The starting design was a 116-residue nanobody directed at the toxin Doc, and it rested mainly on the target's helices. All structures and binding effects described here were computed, not measured.

Target sequence: MTHYLTLPEVLNLAERLRTSEVRDYGLLDSALARPQSSVFGQDAYPDIWEKAAALMESLARNHGLVDGNKRIAWYATWVFLHMNGHPLDAAFDVDEAERFVLDVCQGALDVPKIAAQLPKFAR

Starting nanobody: QVQLVESGGGLVQPGGRLRLSCAASGFTFGIISMQWYRQSPGTERELVAAIEMFFGVTDYGDSVKGRFTISRDNAKTTVYLEMNSLKPEDTATYYCSAPTSFGEYWGRGTQVTVSS

Predicted complex (target, then binder):
Amino acid sequence: MTHYLTLPEVLNLAERLRTSEVRDYGLLDSALARPQSSVFGQDAYPDIWEKAAALMESLARNHGLVDGNKRIAWYATWVFLHMNGHPLDAAFDVDEAERFVLDVCQGALDVPKIAAQLPKFAR
Amino acid sequence: QVQLVESGGGLVQPGGRLRLSCAASGFTFGIISMQWYRQSPGTERELVAAIEMFFGVTDYGDSVKGRFTISRDNAKTTVYLEMNSLKPEDTATYYCSAPTSFGEYWGRGTQVTVSS
Repeated sequence: MTHYLTLPEVLNLAERLRTSEVRDYGLLDSALARPQSSVFGQDAYPDIWEKAAALMESLARNHGLVDGNKRIAWYATWVFLHMNGHPLDAAFDVDEAERFVLDVCQGALDVPKIAAQLPKFAR
Repeated sequence: QVQLVESGGGLVQPGGRLRLSCAASGFTFGIISMQWYRQSPGTERELVAAIEMFFGVTDYGDSVKGRFTISRDNAKTTVYLEMNSLKPEDTATYYCSAPTSFGEYWGRGTQVTVSS
């Protein structure tokens, strides 16, 4: 069973990042709902890495927060993956991860490409 | 288990400098940020500085911008607060805080006194 992030959980995370001013709650809700999307009665993102990628892309690009959308996209994605058995590797390459997150924010990577890259940061 | 230990406080003259340290230990799951707060008697605790642990994004209270610098040593899981151009109004107990995905942890605090 997949565990999905809720709006209260994401808002709590944003508070801990000191970036909790919300521009649009609907955009945050939309980002959190995207991994659960269905097409013709089936998961739009059946693979856990594709679910995480859809979440990350939407949080990074929907701009539901006034500030810190890049940071929330990274941390919320890894909280989601951790809840589903894929914790972040404490020894991950920080510079590589930063470039990756910036590419997601700038729209340089689509969901399949984000999904392909996320596992390289996992434990 | 989880422990935050502040050090480096003391008595200093106006215009002086101090370096505070906060060492974190016993954390088995991600610290999101490390933060310095301060409190004088009769006041609310206020943010001094924060550093987000992954991207290194910093935040400062308005009254300390340009005078204080927060930094992190990842190898030691330690954050530093370099305090320059200290003023009497900087006199307070300085607390280290470490918010995580599972809760917020606080140190005991270290006293900084700026007086002639």

CDR2 made the broadest contact, with Phe54 and Phe55 beside the target's Trp74, and Glu52 and Val57 against its Arg71. Glu52 also hydrogen-bonded to the target's Tyr75. Nearby, the binder's Ile32, Ser33, Pro99 and Thr100 gathered around the target's Arg16, while its Leu47 and Asp59 met the target's Arg18. Numbering runs sequentially along each chain rather than following an antibody scheme.

## Round 1: V57I

The binder's Val57, in CDR2, lay against the target's Arg71. Introducing V57I brought a predicted decline in binding. No reliable pose emerged, so the contacts could not explain why one extra methylene was unwelcome in this design.

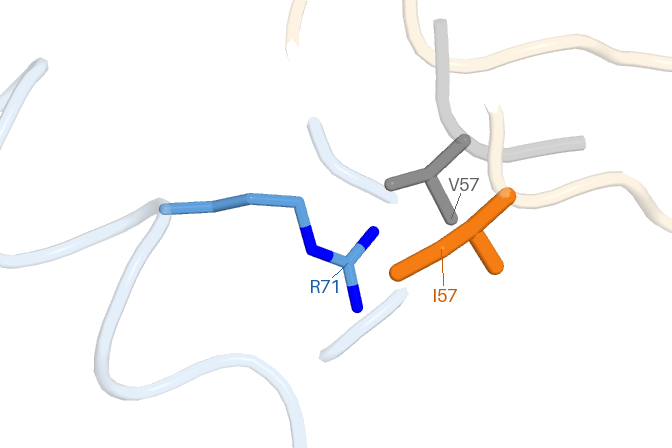
V57I beside the target's Arg71, with the old side chain in gray, the new one in orange and target residues in blue. Only one of the repeated predictions is pictured each time, with dashes for its possible hydrogen bonds; some don't hold up in repeat predictions, and the text doesn't count them.

## Round 2: D59M

Asp59, also in CDR2, formed a salt bridge with the target's Arg18. The D59M variant lost predicted affinity and could not be placed with confidence. A long, uncharged methionine may have been a poor substitute for a short polar group beside arginine.

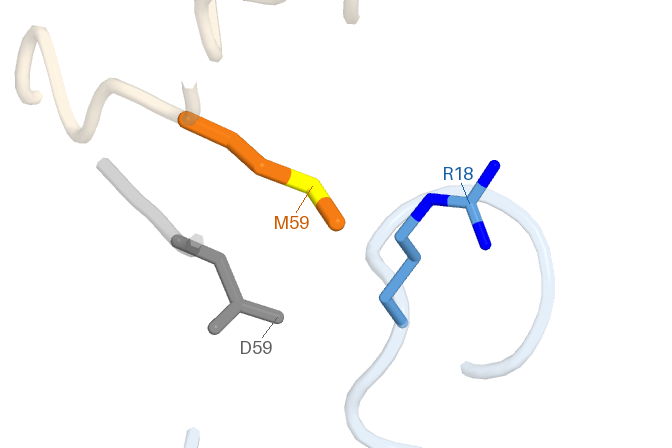
D59M near the target's Arg18.

## Round 3: P99D

In CDR3, the binder's Pro99 rested on the target's Arg16. Following P99D, the binder was expected to bind about as tightly as the running best, still the starting design. The aspartate only grazed Arg16, so its complementary charge apparently added little.

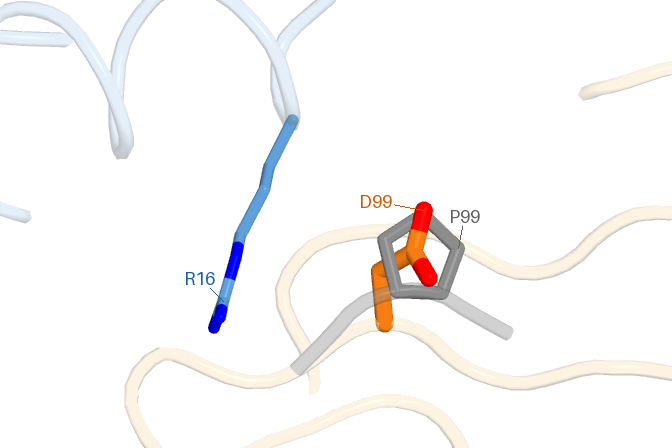
P99D and the target's Arg16.

## Round 4: F54D

The binder's Phe54 sat among the target's Trp74, Phe92, Val94 and Ala97, with a backbone hydrogen bond to Tyr75. When F54D was applied, modelled binding weakened. The pose became uncertain, plausibly because a carboxylate is costly to strip of water in such nonpolar surroundings.

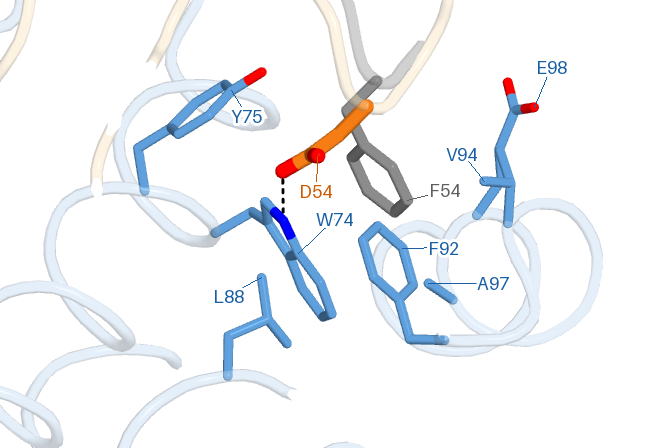
F54D among target residues including Trp74, Tyr75, Phe92 and Val94.

## Round 5: F55Y

Phe55 of CDR2 contacted the target's Arg71, Trp74, Glu98 and Val101. With F55Y, binding was predicted to be poorer, and no dependable pose was found. Tyrosine adds only a hydroxyl, which perhaps lacked room or a hydrogen-bonding partner.

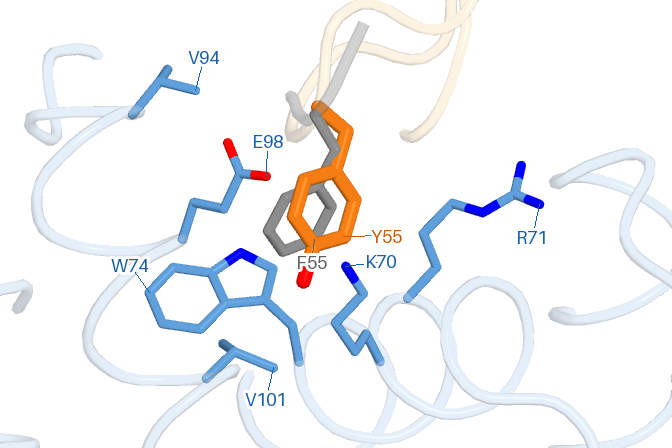
F55Y with the target's Arg71, Trp74, Glu98 and Val101.

## Round 6: F54P

F54P replaced the binder's ring that lay against the target's Trp74 and Phe92. The computed result was a decline in binding, with no settled pose. Proline offers less nonpolar surface, constrains the backbone and lacks an amide hydrogen, any of which could have disturbed this part of CDR2.

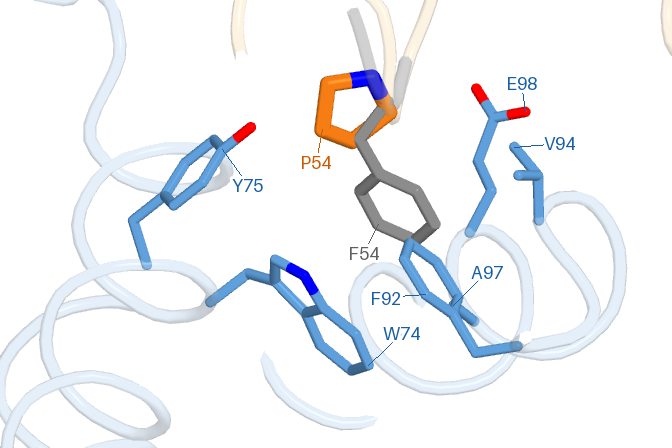
F54P near the target's Trp74, Tyr75, Phe92 and Val94.

## Round 7: P99S

P99S exchanged the binder's proline beside the target's Arg16 for a small polar residue. The variant kept roughly the same predicted affinity. Serine made no lasting contact with the target, suggesting that the proline had contributed little.

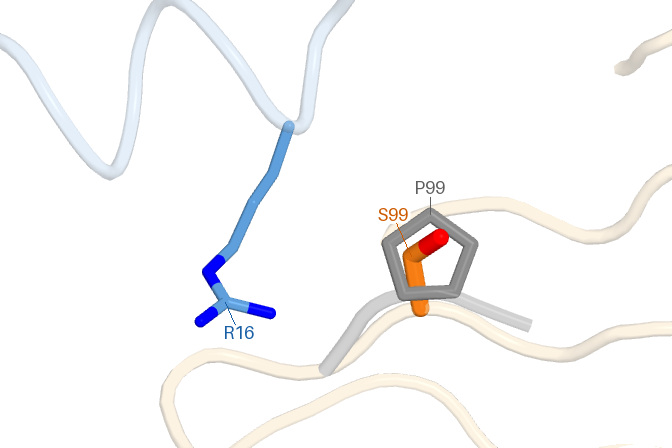
P99S and the target's Arg16.

## Round 8: V57L

The binder's Val57, next to the target's Arg71, became leucine. Following V57L, the binder was expected to bind less tightly than the running best. Leucine branches farther from the backbone and may have fitted badly, though there was no trustworthy pose to confirm this.

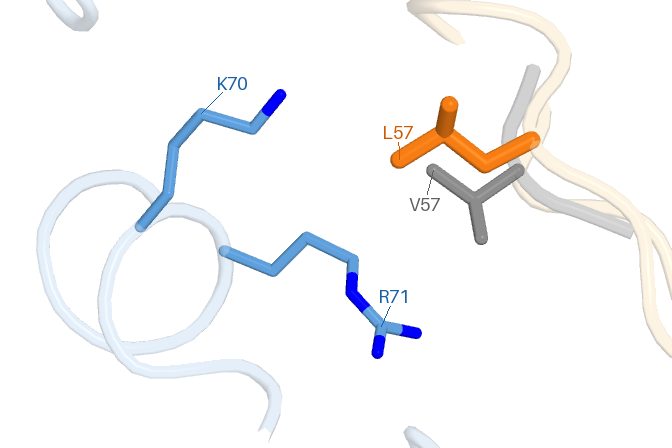
V57L laid onto the earlier design's pose, near the target's Lys70 and Arg71.

## Round 9: F54I

F54I put a branched aliphatic side chain where the binder's phenylalanine had met the target's Trp74, Phe92, Val94 and Ala97. When it was applied, modelled binding strengthened, and the variant became the running best. Ile54 kept the backbone hydrogen bond to Tyr75 and lay against Tyr75, Phe92, Val94 and Glu98. The site seemed to need nonpolar bulk rather than a ring, and the more compact shape may have fitted better.

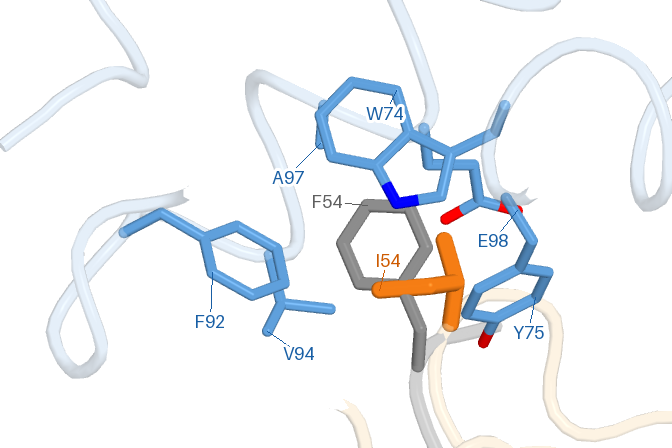
F54I among the target's Trp74, Tyr75, Phe92, Val94, Ala97 and Glu98.

## Round 10: F102G

In the running best, Phe102 of CDR3 leaned on the target's Val79 and His82. With F102G, binding was predicted to be poorer, and the binder's placement became doubtful. Glycine removed the whole side chain, probably giving up useful packing and loosening the loop.

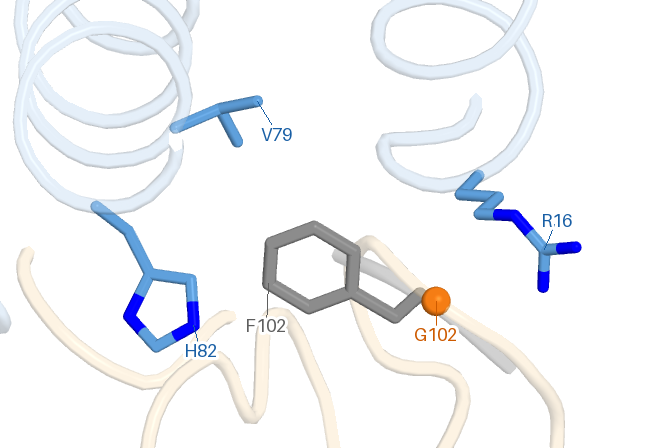
F102G near the target's Arg16, Val79 and His82.

## Round 11: D59S

The binder's Asp59 was still paired with the target's Arg18. Introducing D59S produced a large predicted decline in binding and no credible pose. Serine could not form the salt bridge and may have been too small to compensate by packing against the arginine.

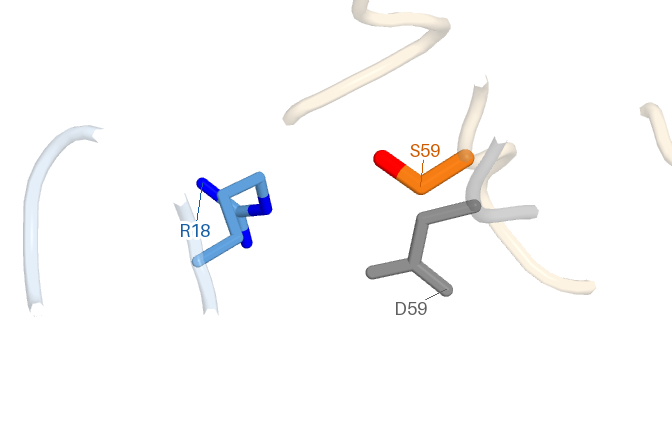
D59S beside the target's Arg18.

## Round 12: I32H

Ile32 of CDR1 touched the target's Arg16, Leu17 and Tyr75. The I32H variant lost predicted affinity. Histidine retained Leu17 and Tyr75 but traded Arg16 for Leu13, and its polar ring probably suited these leucine-rich surroundings less well.

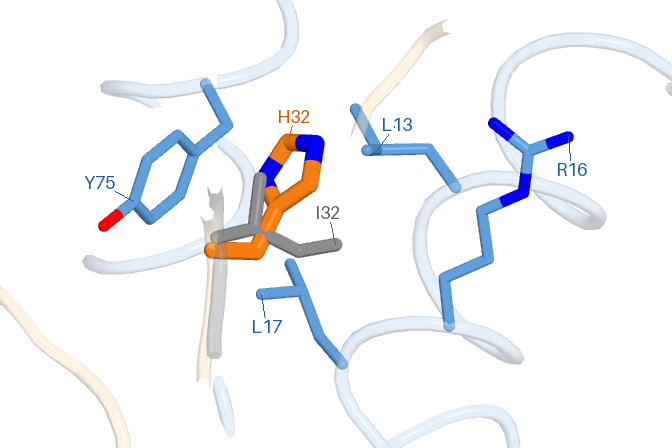
I32H with the target's Leu13, Arg16, Leu17 and Tyr75.

## Round 13: P99Y

In the running best, the binder's Pro99 only brushed the target's Arg16. Following P99Y, the binder was expected to bind far more tightly, and this mutation was carried forward alongside F54I. Tyr99 lay against both Leu13 and Arg16. An aromatic ring can cover a leucine and stack with an arginine, which likely supplied what proline, aspartate and serine could not.

The interface also shifted elsewhere. In CDR1, Thr28 gained hydrogen bonds to the target's Arg123, and Gly30 paired backbone to backbone with its Leu88. The binder's Ile32 and Thr100 lost their hold on Arg16, and Ile54 left Phe92, so the benefit may not have been purely local.

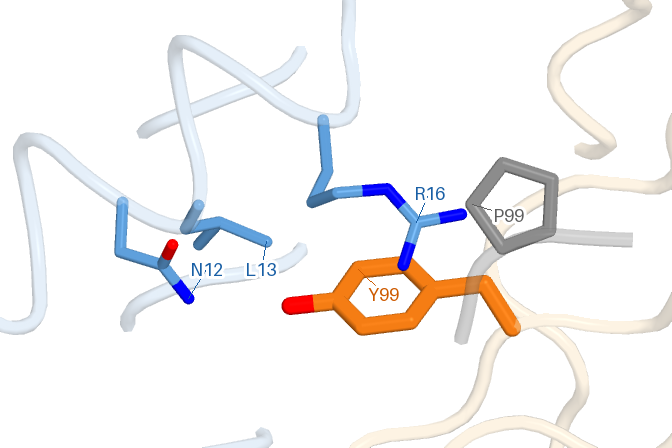
P99Y with the target's Asn12, Leu13 and Arg16.

## Round 14: T28Y

The binder's Thr28 lay against the target's Arg123 and made two hydrogen bonds to it, one involving backbone. When T28Y was applied, modelled binding weakened. Tyrosine still touched Arg123 but made neither bond, and the binder's Gly30 and Met53 lost their backbone bonds to Leu88 and Tyr75. The larger ring may have pushed CDR1 away from its close fit.

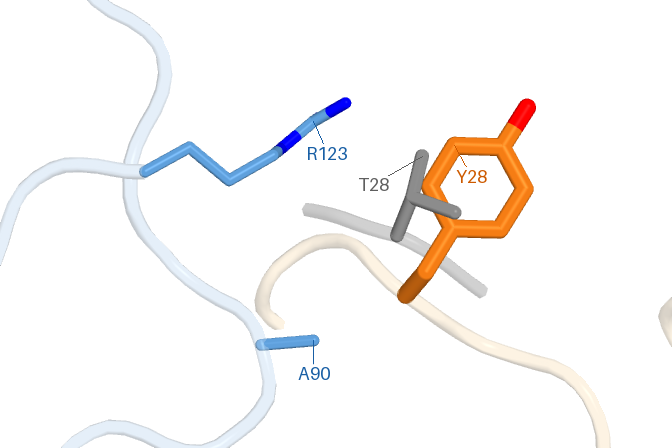
T28Y near the target's Ala90 and Arg123.

## Round 15: I54E

The binder's Ile54 now contacted the target's Trp74, Tyr75, Ala97 and Glu98. With I54E, binding was predicted to be much poorer. Glutamate occupied the same site and even hydrogen-bonded to the backbone of Glu98, although the binder's Met53 lost its bond to Tyr75 and Phe55 lost touch with Leu102. As with aspartate, burying a charge here, close to an acidic target residue, probably cost more than any new bond repaid.

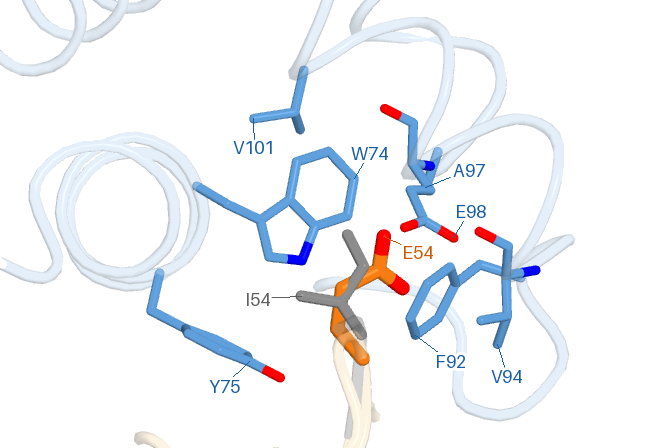
I54E among target residues including Trp74, Tyr75, Phe92, Ala97 and Glu98.

## Round 16: D59T

The binder's Asp59 both rested on the target's Arg18 and formed a salt bridge with it. Introducing D59T gave no clear shift in predicted binding, and the mutation was not kept. Threonine preserved the packing without the bridge, while the binder's Ser101 gained contact with the target's His82. Charge was thus apparently dispensable here. Threonine's short, branched shape may have worked where methionine and serine did not, but those were tried in earlier designs.

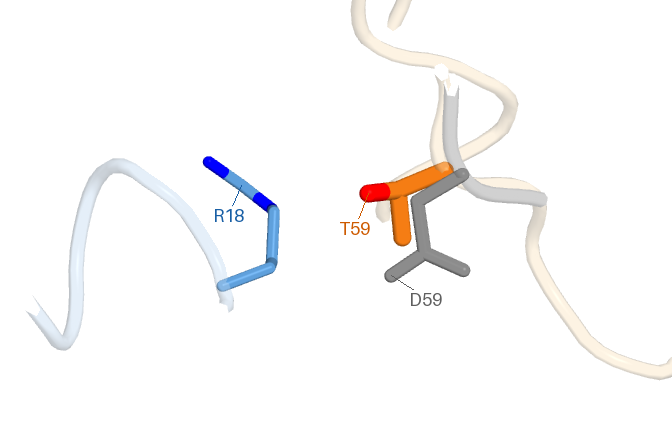
D59T beside the target's Arg18.

## Round 17: E104A

Glu104 of CDR3 formed a salt bridge with the target's Arg16. The E104A variant lost predicted affinity. Alanine had no consistent target contact, and although the binder's Thr100 regained its backbone bond to Arg16, hydrogen bonds from Thr28, Gly30 and Met53 disappeared. The charge pair may have helped steady the wider pose.

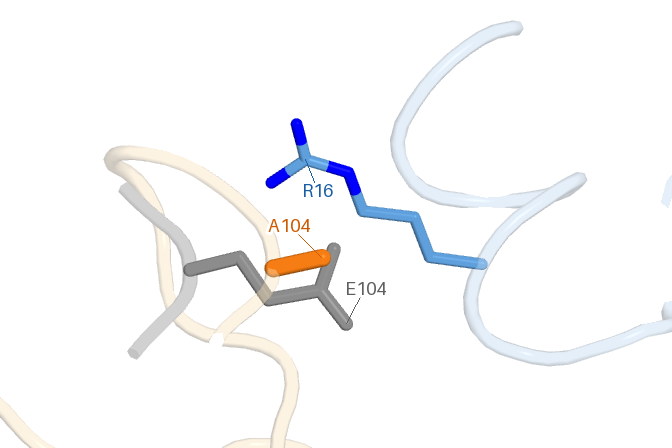
E104A and the target's Arg16.

## Round 18: I31S

Ile31 of CDR1 made only glancing contact with the target's Tyr75. Following I31S, the binder was expected to bind far less tightly than the running best. Serine touched Tyr75 just as lightly, so direct contact did not explain the drop. The binder's Thr28 and Gly30 lost their backbone bonds to Arg123 and Leu88, suggesting that isoleucine had supported the loop's shape.

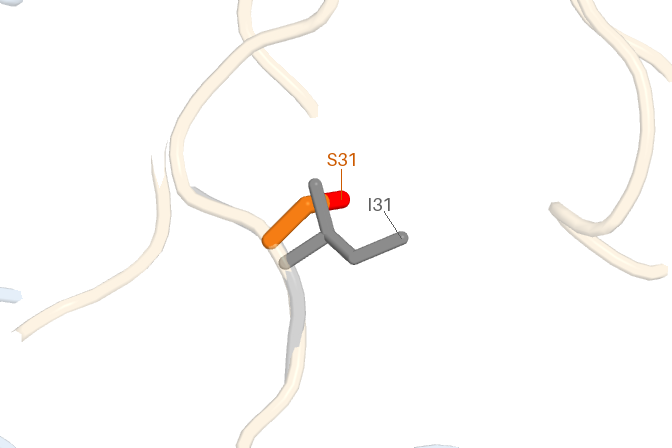
I31S, with no target residue close enough to be drawn.

## Round 19: V57I

The binder's Val57 still lay against the target's Arg71, now in a design carrying F54I and P99Y. When V57I was applied, modelled binding strengthened, and the variant became the running best. Isoleucine kept the Arg71 contact. The binder's Phe29 gained Pro87 and Arg123, and Ile54 regained Phe92, while Ile32 lost Leu17 and both Ile32 and Glu52 lost hydrogen bonds to Tyr75. Since the same mutation had hurt in round 1, the intervening changes perhaps seated the binder in a way that accommodated it.

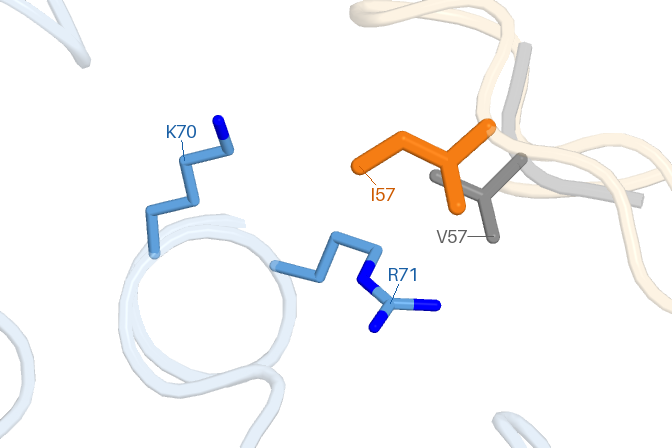
V57I with the target's Lys70 and Arg71.

## The final design and what the predictions favor

The best design overall combined F54I, P99Y and V57I. It was predicted to bind far better than the start, with a confidently modelled interface.

Final nanobody: QVQLVESGGGLVQPGGRLRLSCAASGFTFGIISMQWYRQSPGTERELVAAIEMIFGITDYGDSVKGRFTISRDNAKTTVYLEMNSLKPEDTATYYCSAYTSFGEYWGRGTQVTVSS

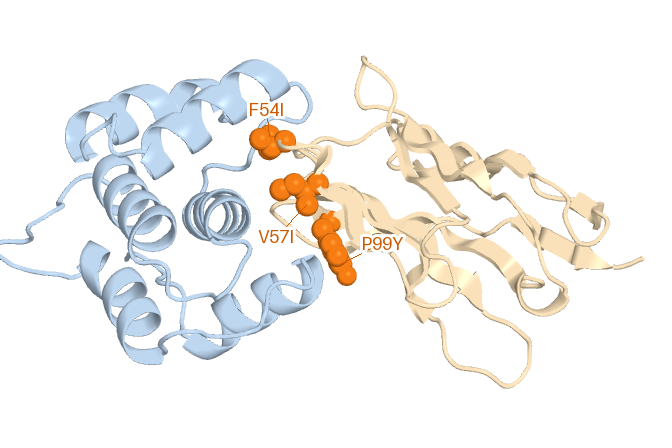
The whole final complex, with the target in pale blue, the binder in pale orange and the side chains changed by F54I, V57I and P99Y as orange spheres.

The predictions favored a nonpolar CDR2 core. Binder position 54 did best as isoleucine against the target's Trp74, Phe92 and Val94, and poorly as an acid or proline. Position 55 preferred phenylalanine to tyrosine near Arg71 and Val101. Position 57, against Arg71, favored isoleucine only once the other two mutations were present, so mutations that fail in one design can merit retesting in another.

Around the target's Arg16, the predictions favored tyrosine at binder position 99 and glutamate at 104. Beside Arg18, position 59 accepted aspartate or threonine, whereas methionine and serine fared badly. Phe102, against the target's His82, was better left with its ring.

In CDR1, the predictions favored a small hydrogen-bonding threonine at 28 and isoleucines at 31 and 32, with the loop lying close to the target's Leu88 and Arg123. They argued against extra bulk at 28 and against polar replacements for either isoleucine, even the one that hardly met the target.